# Substitutions in a minibinder against Ribonuclease P protein component 2

The target was Ribonuclease P protein component 2.

Target sequence: MKPVIPSLREKKRYLVFEIKSNTSFKQQSAEKAVTEEILKFIGTLGYSKAGVIFLKDNYKNNKGILRVGNKHVDEIKMALGLIKQIEKKNVQVNTIYVSGILNKAKKYLKED

Starting binder sequence: GDEEKEKIKRIRKLMKEREEELVSKIDEDDRRKLREIFEFFKVLPENNFFHRLNVLIPYLKKQSKSYREFIKEIEEIL

Folding the sequences together gives this model.
Amino acid sequence: MKPVIPSLREKKRYLVFEIKSNTSFKQQSAEKAVTEEILKFIGTLGYSKAGVIFLKDNYKNNKGILRVGNKHVDEIKMALGLIKQIEKKNVQVNTIYVSGILNKAKKYLKED
Amino acid sequence: GDEEKEKIKRIRKLMKEREEELVSKIDEDDRRKLREIFEFFKVLPENNFFHRLNVLIPYLKKQSKSYREFIKEIEEIL
């Protein structure tokens, strides 16, 4: 069995985003808006290379978690920042935390 | 404040003046991204502007050395 060379394996990061709005959005709406904007910004190949995964079970209080490749964090932050509306309501989507450890990221889902 | 509004005006002007130069120095796939970003900043509400700018600067630094002078000019306005 050939070992994978460490430089070829990209570490993953858990990015916590917050949707700032007077409206609470269901997980499915947030996932749709987030994944559609990322796909629009970086394209299908870029989306695959970034290894984007929306963690469906880790969404509450208008906050969610994306798992992304560590080399792509700033690119995903930029894409999230371009989101103008969810369900035709004005929003601001902010990245509030990034960690290599999921349990640390989960702590940022709680209400402020 | 009036100081923040003036900084926003100066940064928007800089983006407008530099857009074509920057586009000419980067790969075609990145040209679309830069134009989309600059279009977004044209209409970005003032209470969002600096937060989004703080996301933009690290992104550009990582994308290409071609942005160095542009980023320095932004930082001098800030």

Every structure and effect on binding described here was computed by a structure prediction model, so each is a plausible guess and none is a measurement.

## 1. Positions 28, 40 and 51

The first candidate gave the binder proline in place of Glu28, alanine in place of Phe40 and tyrosine in place of His51. Predicted binding improved, and it became the incumbent, the design on which further substitutions were made.

In helix 3, His51 had hydrogen-bonded to target Asn94. Tyrosine still lay against that residue but bonded to the backbone of target Thr95, a strand contact suited to its longer reach. In helix 2, alanine gave up Phe40's packing against target Gly81, Leu82 and Lys84, only grazing Leu82, while position 28 had no lasting contact either way. Elsewhere, binder Asn48 gained a hydrogen bond to target Asn94, binder Pro58 met target Asp74, and binder Lys33 lost its salt bridge to target Glu75. No single substitution could be credited.

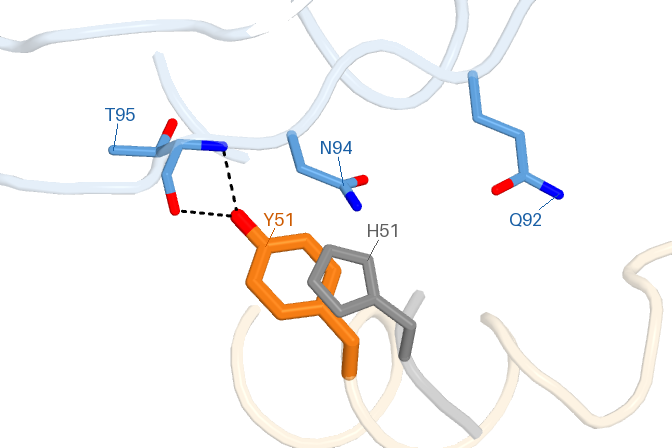
Tyrosine (orange) in place of binder His51 (gray), with target Gln92, Asn94 and Thr95 in blue. These views use one predicted model apiece and draw its polar contacts as dashes; some don't hold up in repeat predictions, and the text doesn't count them.

## 2. Positions 45 and 56

With histidine in place of Pro45 and phenylalanine in place of Leu56, computed binding went down sharply. The loop proline had brushed target Gln92, whereas histidine found no regular partner. In helix 3, phenylalanine rested on target Met78 as leucine had, but the binder lost Asn48's hydrogen bond and Pro58's contact. Either a looser loop or a bulkier ring could have shifted the fit.

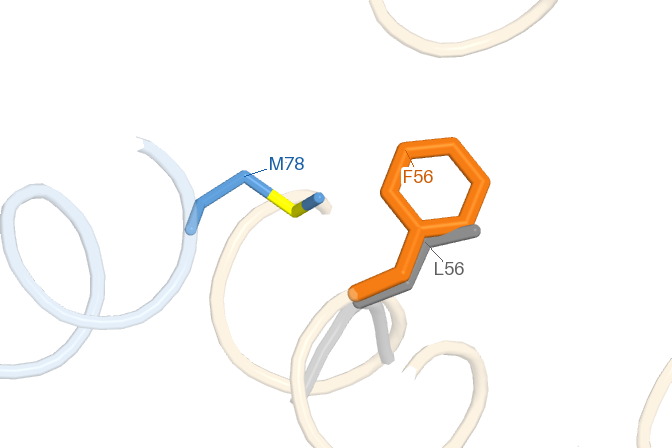
Phenylalanine in place of binder Leu56, beside target Met78.

## 3. Position 37

Threonine in place of Ile37 made the candidate much less likely to bind, by the model. From helix 2, isoleucine had touched both Phe41 and Met78 of the target; threonine reached only Met78. The backbone of target Phe41 also lost a hydrogen bond from binder Arg32 and gained one from binder Lys33. A smaller, polar side chain probably covered this hydrophobic patch poorly.

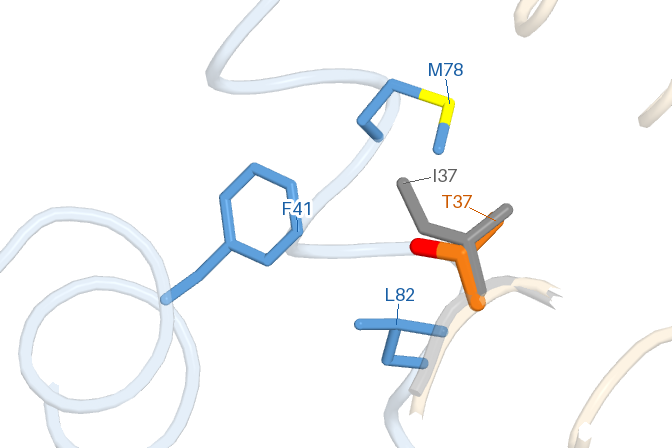
Threonine in place of binder Ile37, with target Phe41, Met78 and Leu82.

## 4. Position 53

A candidate with valine in place of Leu53 was predicted to bind better and became the incumbent. Neither side chain at this helix 3 position made a persistent contact with the target, so the contacts did not explain the gain.

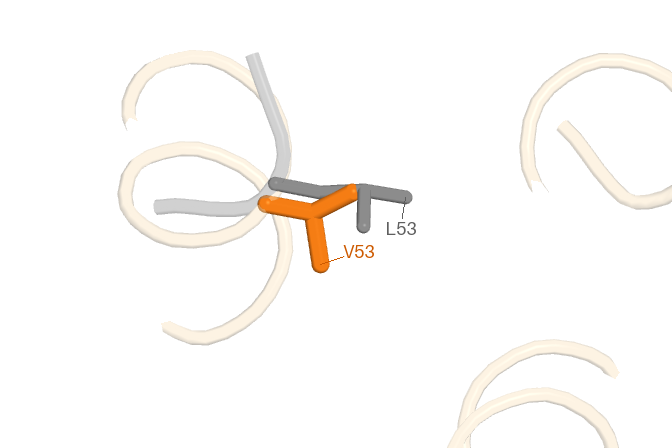
Valine in place of binder Leu53, with no target residue near enough to be drawn.

## 5. Position 33

Leucine in place of Lys33 greatly reduced predicted binding. In the incumbent, this helix 2 lysine lay against target Phe41 and again showed a salt bridge to target Glu75. Leucine kept the packing but could not pair with the acid, and neighbouring binder Arg32 lost its hydrogen bonds to the backbone of target Lys40 and Phe41. The combined loss of polar contacts may have accounted for the drop.

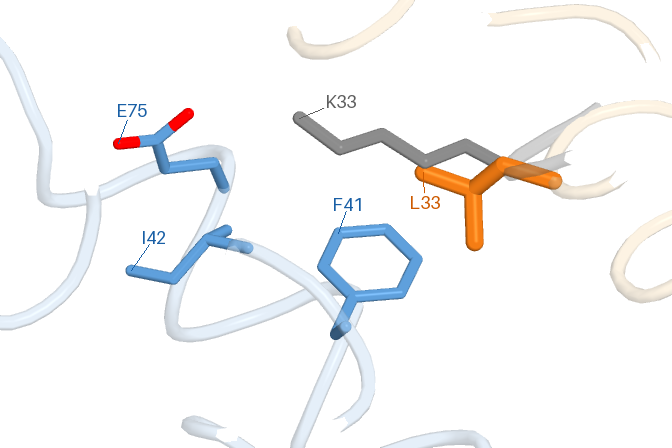
Leucine in place of binder Lys33, with target Phe41, Ile42 and Glu75.

## 6. Position 59

With histidine in place of Tyr59, the candidate was predicted to bind far worse. Both rings, projecting from helix 3, sat against target Phe41, Glu75 and Met78, so no lost partner explained the result. The smaller, more polar histidine may have filled the site less completely.

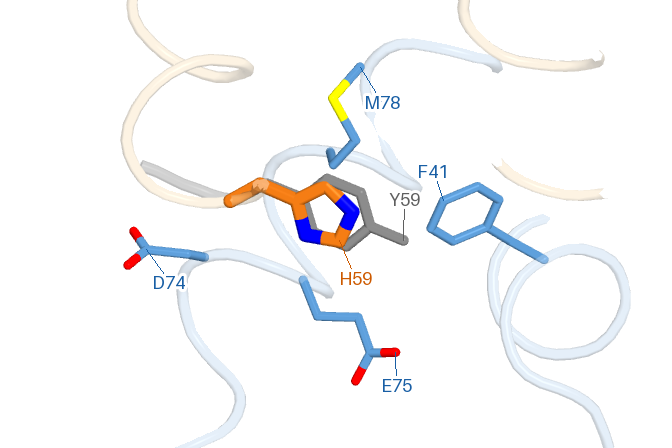
Histidine in place of binder Tyr59, among target Phe41, Asp74, Glu75 and Met78.

## 7. Position 56

Isoleucine in place of Leu56 sent computed binding steeply down. Contact with target Met78 survived, leaving no obvious cause. The two side chains have the same size, but isoleucine branches nearer the backbone, which may have suited the helix or the fit against methionine less well.

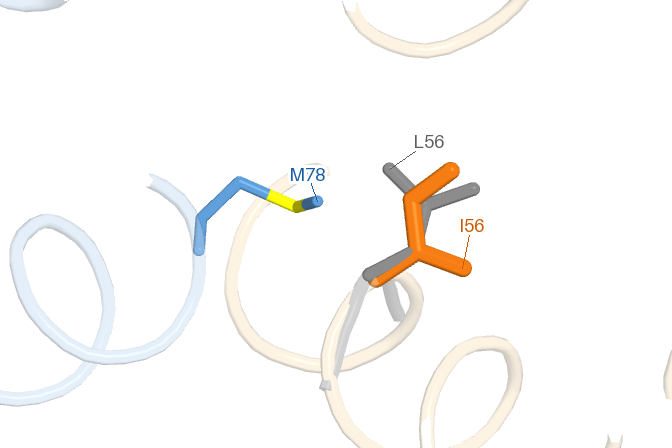
Isoleucine in place of binder Leu56, next to target Met78.

## 8. Positions 37 and 48

This candidate combined tryptophan in place of Ile37 with leucine in place of Asn48. By the model it was far less likely to bind, and it could not be placed reliably on the target. In the incumbent, Ile37 had nestled against target Phe41, Met78 and Leu82, while loop residue Asn48 touched target Gln92 and hydrogen-bonded to target Asn94. Crowding by tryptophan and removal of the amide were both plausible causes.

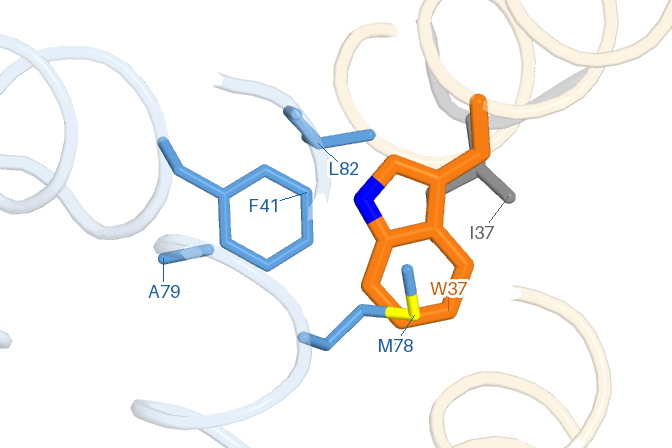
Tryptophan in place of binder Ile37, overlaid on the earlier design's pose, with target Phe41, Met78, Ala79 and Leu82.

## 9. Position 51

Histidine in place of Tyr51, a return to the starting residue, left predicted binding essentially unchanged. Histidine stayed against target Asn94 without bonding to the backbone of target Thr95. Binder Arg52 gained a hydrogen bond to target Gln92, as binder Asn48 lost its packing there. The incumbent kept tyrosine, though its backbone bond appeared dispensable and was unlikely to explain the first candidate's gain alone.

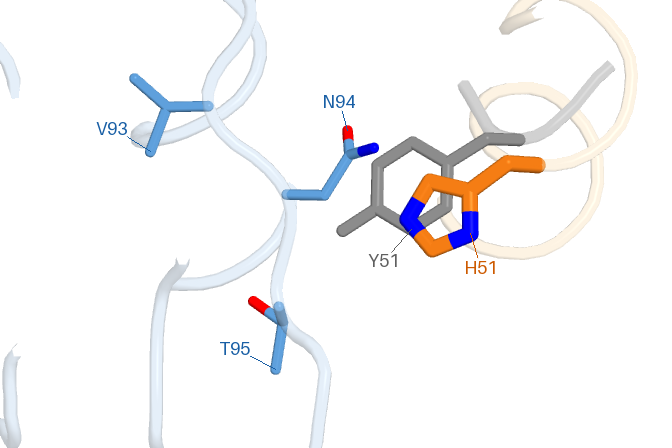
Histidine in place of binder Tyr51, alongside target Val93, Asn94 and Thr95.

## 10. Positions 32, 33 and 36

Helix 2 received glutamate in place of Arg32, methionine in place of Lys33 and arginine in place of Glu36. Predicted binding was strongly reduced.

Glutamate lost Arg32's bonds to the target backbone, and methionine kept contact with target Phe41 without Lys33's salt bridge. Where Glu36 had made only glancing contacts, arginine paired with target Glu37 and leaned on target Leu82 and Lys40, bringing its positive charge close to that lysine's. The new salt bridge apparently did not offset the other changes.

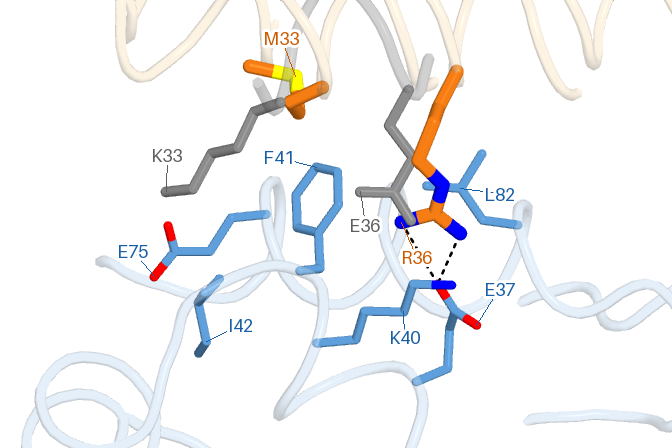
Arginine in place of binder Glu36 and methionine in place of binder Lys33, with target Glu37, Lys40, Phe41, Glu75 and Leu82.

## 11. Positions 32 and 52

With histidine in place of Arg32 and isoleucine in place of Arg52, computed binding stayed about level, and neither was kept. Histidine retained the backbone hydrogen bond to target Phe41 but not that to target Lys40. In helix 3, Arg52 had only skimmed target Gly81 and Gln92, whereas isoleucine settled onto Gly81. Both substitutions may have been harmless, or a loss and a gain may have cancelled.

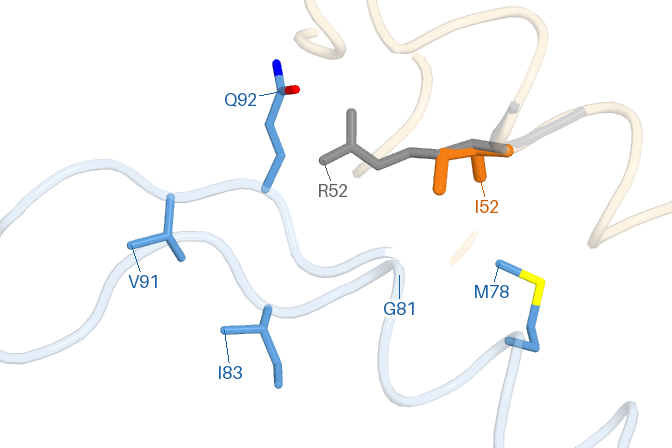
Isoleucine in place of binder Arg52, with target Met78, Gly81, Ile83, Val91 and Gln92.

## 12. Positions 33, 40 and 48

The substitutions were glutamate in place of Lys33, lysine in place of Ala40 and leucine in place of Asn48. The candidate was predicted to bind much worse, and no dependable bound arrangement emerged. Judging from the old contacts, glutamate would have faced a like charge at target Glu75, lysine would have brought charge near target Leu82, and leucine could not have hydrogen-bonded to target Asn94. Their separate costs were unknown.

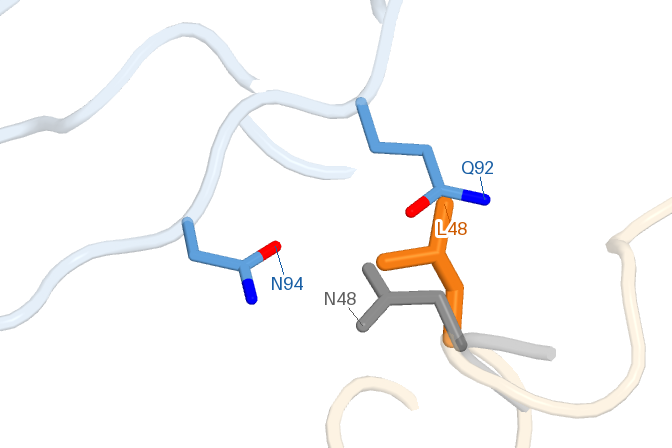
Leucine in place of binder Asn48, overlaid on the earlier design's pose, with target Gln92 and Asn94.

## 13. Positions 27 and 52

Serine in place of Asp27, together with methionine in place of Arg52, improved predicted binding, and both passed into the new incumbent. Loop position 27 had no stable target contact before or after. Methionine lay against target Gly81, which arginine had only grazed. Glycine leaves its helix backbone exposed, and a flexible, nonpolar side chain may have covered that surface well, although a contribution from serine could not be excluded.

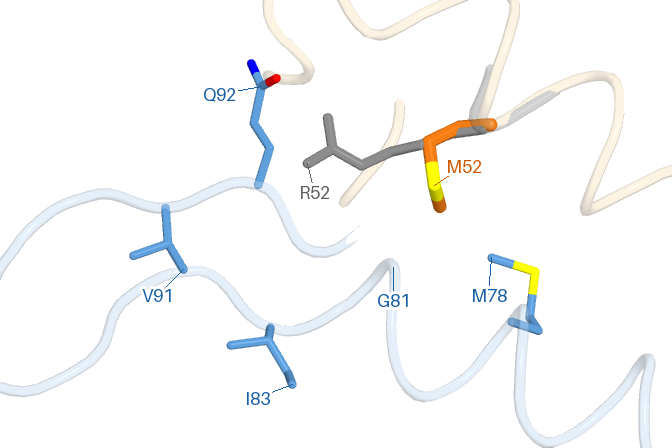
Methionine in place of binder Arg52, with target Met78, Gly81, Ile83, Val91 and Gln92.

## 14. Positions 45 and 48

The loop between helices 2 and 3 took glutamine in place of Pro45 and phenylalanine in place of Asn48. Computed binding fell a long way, and the binder's position became uncertain. Both original residues had touched target Gln92, the proline only lightly, and Asn48 had bonded to target Asn94. Phenylalanine's side chain could not supply that bond, and removing proline may also have loosened the loop.

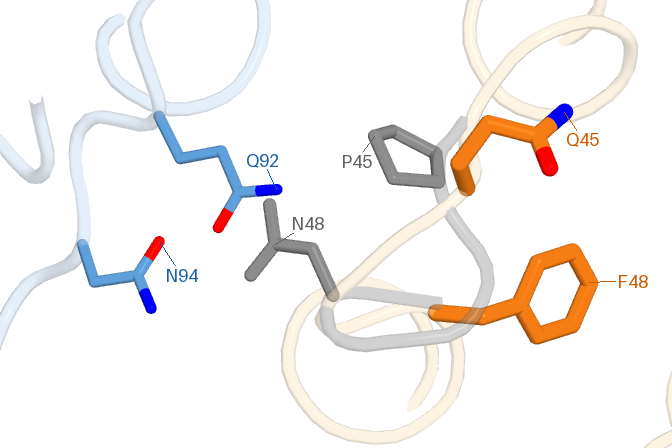
Phenylalanine in place of binder Asn48 and glutamine in place of binder Pro45, overlaid on the earlier design's pose, with target Gln92 and Asn94.

## 15. Positions 36 and 58

Carrying aspartate in place of Glu36 and histidine in place of Pro58, the candidate was about as likely to bind as the incumbent, by the model, and was not adopted. The shorter acid no longer sat close to the like charge of target Glu37, but its contact with target Leu82 became faint. In helix 3, histidine only brushed target Asp74, where proline had rested. Less repulsion may have balanced less packing.

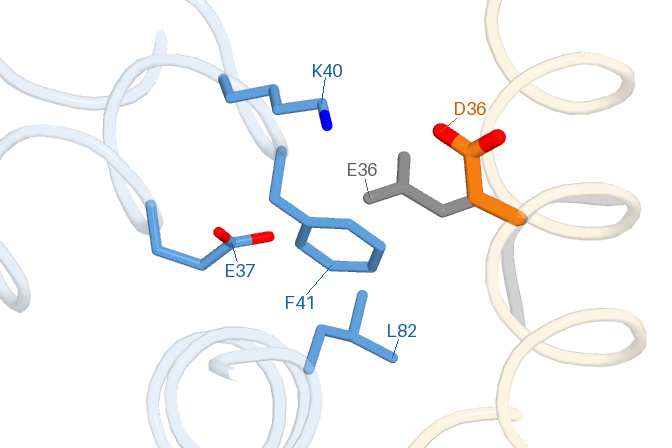
Aspartate in place of binder Glu36, with target Glu37, Lys40, Phe41 and Leu82.

## 16. Positions 37, 51 and 52

This candidate had valine in place of Ile37, phenylalanine in place of Tyr51 and leucine in place of Met52. Predicted binding was much reduced.

Valine still touched target Phe41 and Met78. Phenylalanine lay along target Asn94 and Thr95 without the backbone hydrogen bond, and leucine met target Met78 as well as Gly81. Candidate 9 had lost the same bond at little cost, so that loss alone seemed an insufficient reason. Thinner packing by valine would agree with the threonine result, but it was not tested separately.

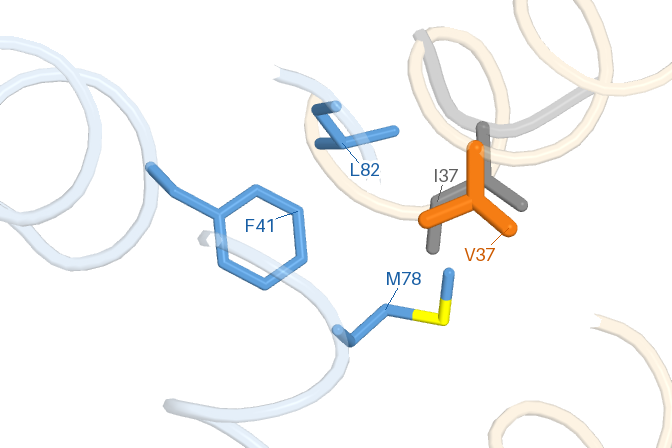
Valine in place of binder Ile37, with target Phe41, Met78 and Leu82.

## 17. Positions 42, 54 and 62

Alanine in place of Lys42, aspartate in place of Asn54 and serine in place of Lys62 made little difference to computed binding, and the incumbent stood. Positions 42 and 54, in helices 2 and 3, had no lasting target contacts in either form. Further along helix 3, serine gave up Lys62's salt bridge and most of its contact with target Asp74. The binder also lost Asn48's hydrogen bond and Pro58's packing, suggesting that none of these interactions was essential here.

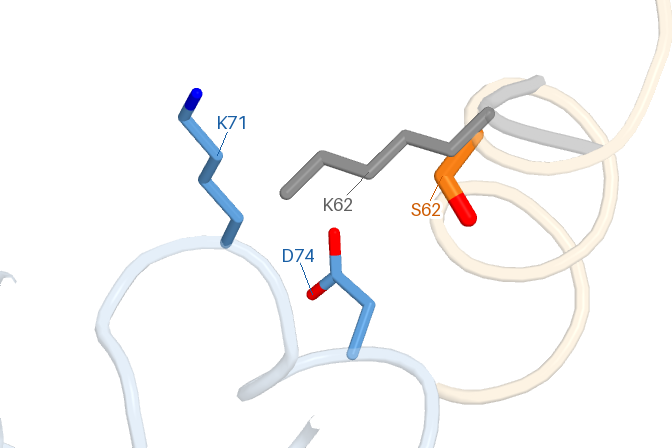
Serine in place of binder Lys62, near target Lys71 and Asp74.

## 18. Positions 48 and 56

With glycine in place of Asn48 and tyrosine in place of Leu56, the candidate was predicted to bind far worse. Glycine scarcely reached target Gln92 and made no bond to target Asn94, while tyrosine remained on target Met78. Binder Asn47 lost a hydrogen bond to target Gln92 and binder Pro58 left target Asp74, although binder Lys33 gained a salt bridge to target Glu75. A more mobile loop, an oversized ring, or both could have been responsible.

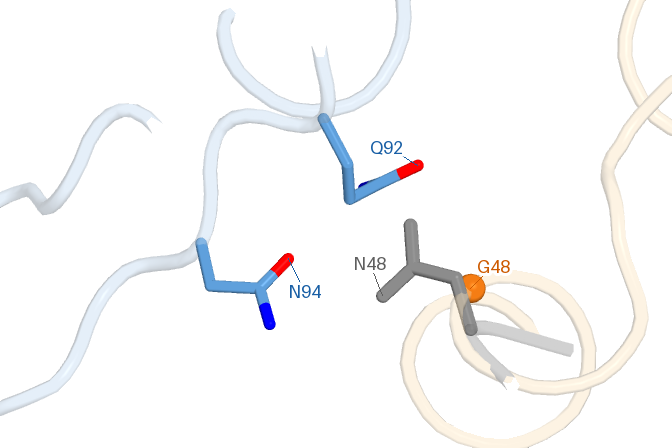
Glycine in place of binder Asn48, with target Gln92 and Asn94.

## 19. Positions 56, 58 and 59

Helix 3 received tyrosine in place of Leu56, leucine in place of Pro58 and glutamate in place of Tyr59. The model judged this candidate much less likely to bind and gave no trustworthy complex. The original residues had together covered target Phe41, Asp74, Glu75 and Met78. Glutamate would have put a negative charge near target Glu75 and a hydrophobic surface, while tyrosine may have crowded target Met78.

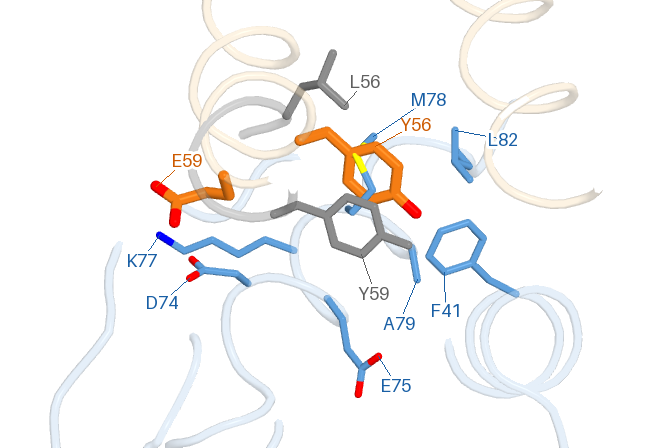
Glutamate in place of binder Tyr59 and tyrosine in place of binder Leu56, overlaid on the earlier design's pose, with target residues including Phe41, Asp74, Glu75 and Met78.

## The final design and what the predictions favored

Candidate 13 was the best overall. It carried serine in place of Asp27, proline in place of Glu28, alanine in place of Phe40, tyrosine in place of His51, methionine in place of Arg52 and valine in place of Leu53. It was predicted to bind far better than the starting design, with a confidently modelled interface.

Final binder sequence: GDEEKEKIKRIRKLMKEREEELVSKISPDDRRKLREIFEAFKVLPENNFFYMVNVLIPYLKKQSKSYREFIKEIEEIL

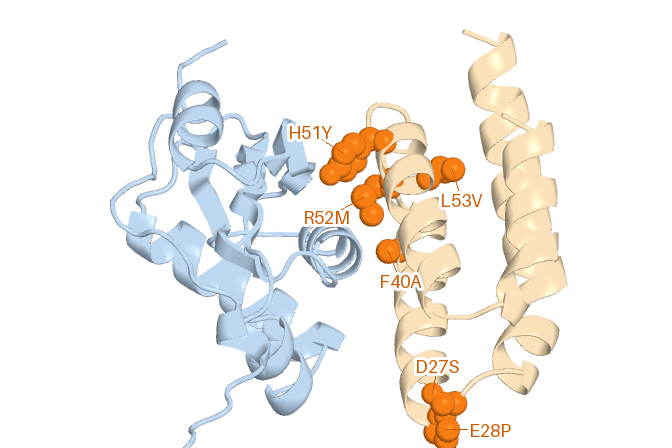
The final complex, with the target in pale blue, the binder in pale orange and side chains that differ from the start as orange spheres.

The predictions favored a closely fitted hydrophobic cover over target Phe41 and Met78, supplied by binder Ile37, Leu56 and Tyr59, with the unvaried Val55 alongside. Single substitutions at 37, 56 and 59 were all very costly, even when the same target residues stayed in contact, so exact shape appeared to matter.

Around that patch, they favored a hydrogen-bond donor at binder position 32 for the backbone of target Phe41, and lysine at 33, although its salt bridge came and went. Asparagine was favored at binder position 48, facing target Gln92 and Asn94: every candidate that replaced it fared much worse, though each carried other substitutions. Methionine at 52, over target Gly81, and alanine at 40 belonged to improved combinations, while valine at 53 helped without a direct contact. Position 51 accepted tyrosine or histidine, and the contacts with target Asp74 could be weakened at little predicted cost.

The predictions argued against small polar or very bulky residues at binder position 37, aromatic rings or isoleucine at 56, histidine or glutamate at 59, nonpolar residues or glycine at 48, and removal of the positive charge at 33.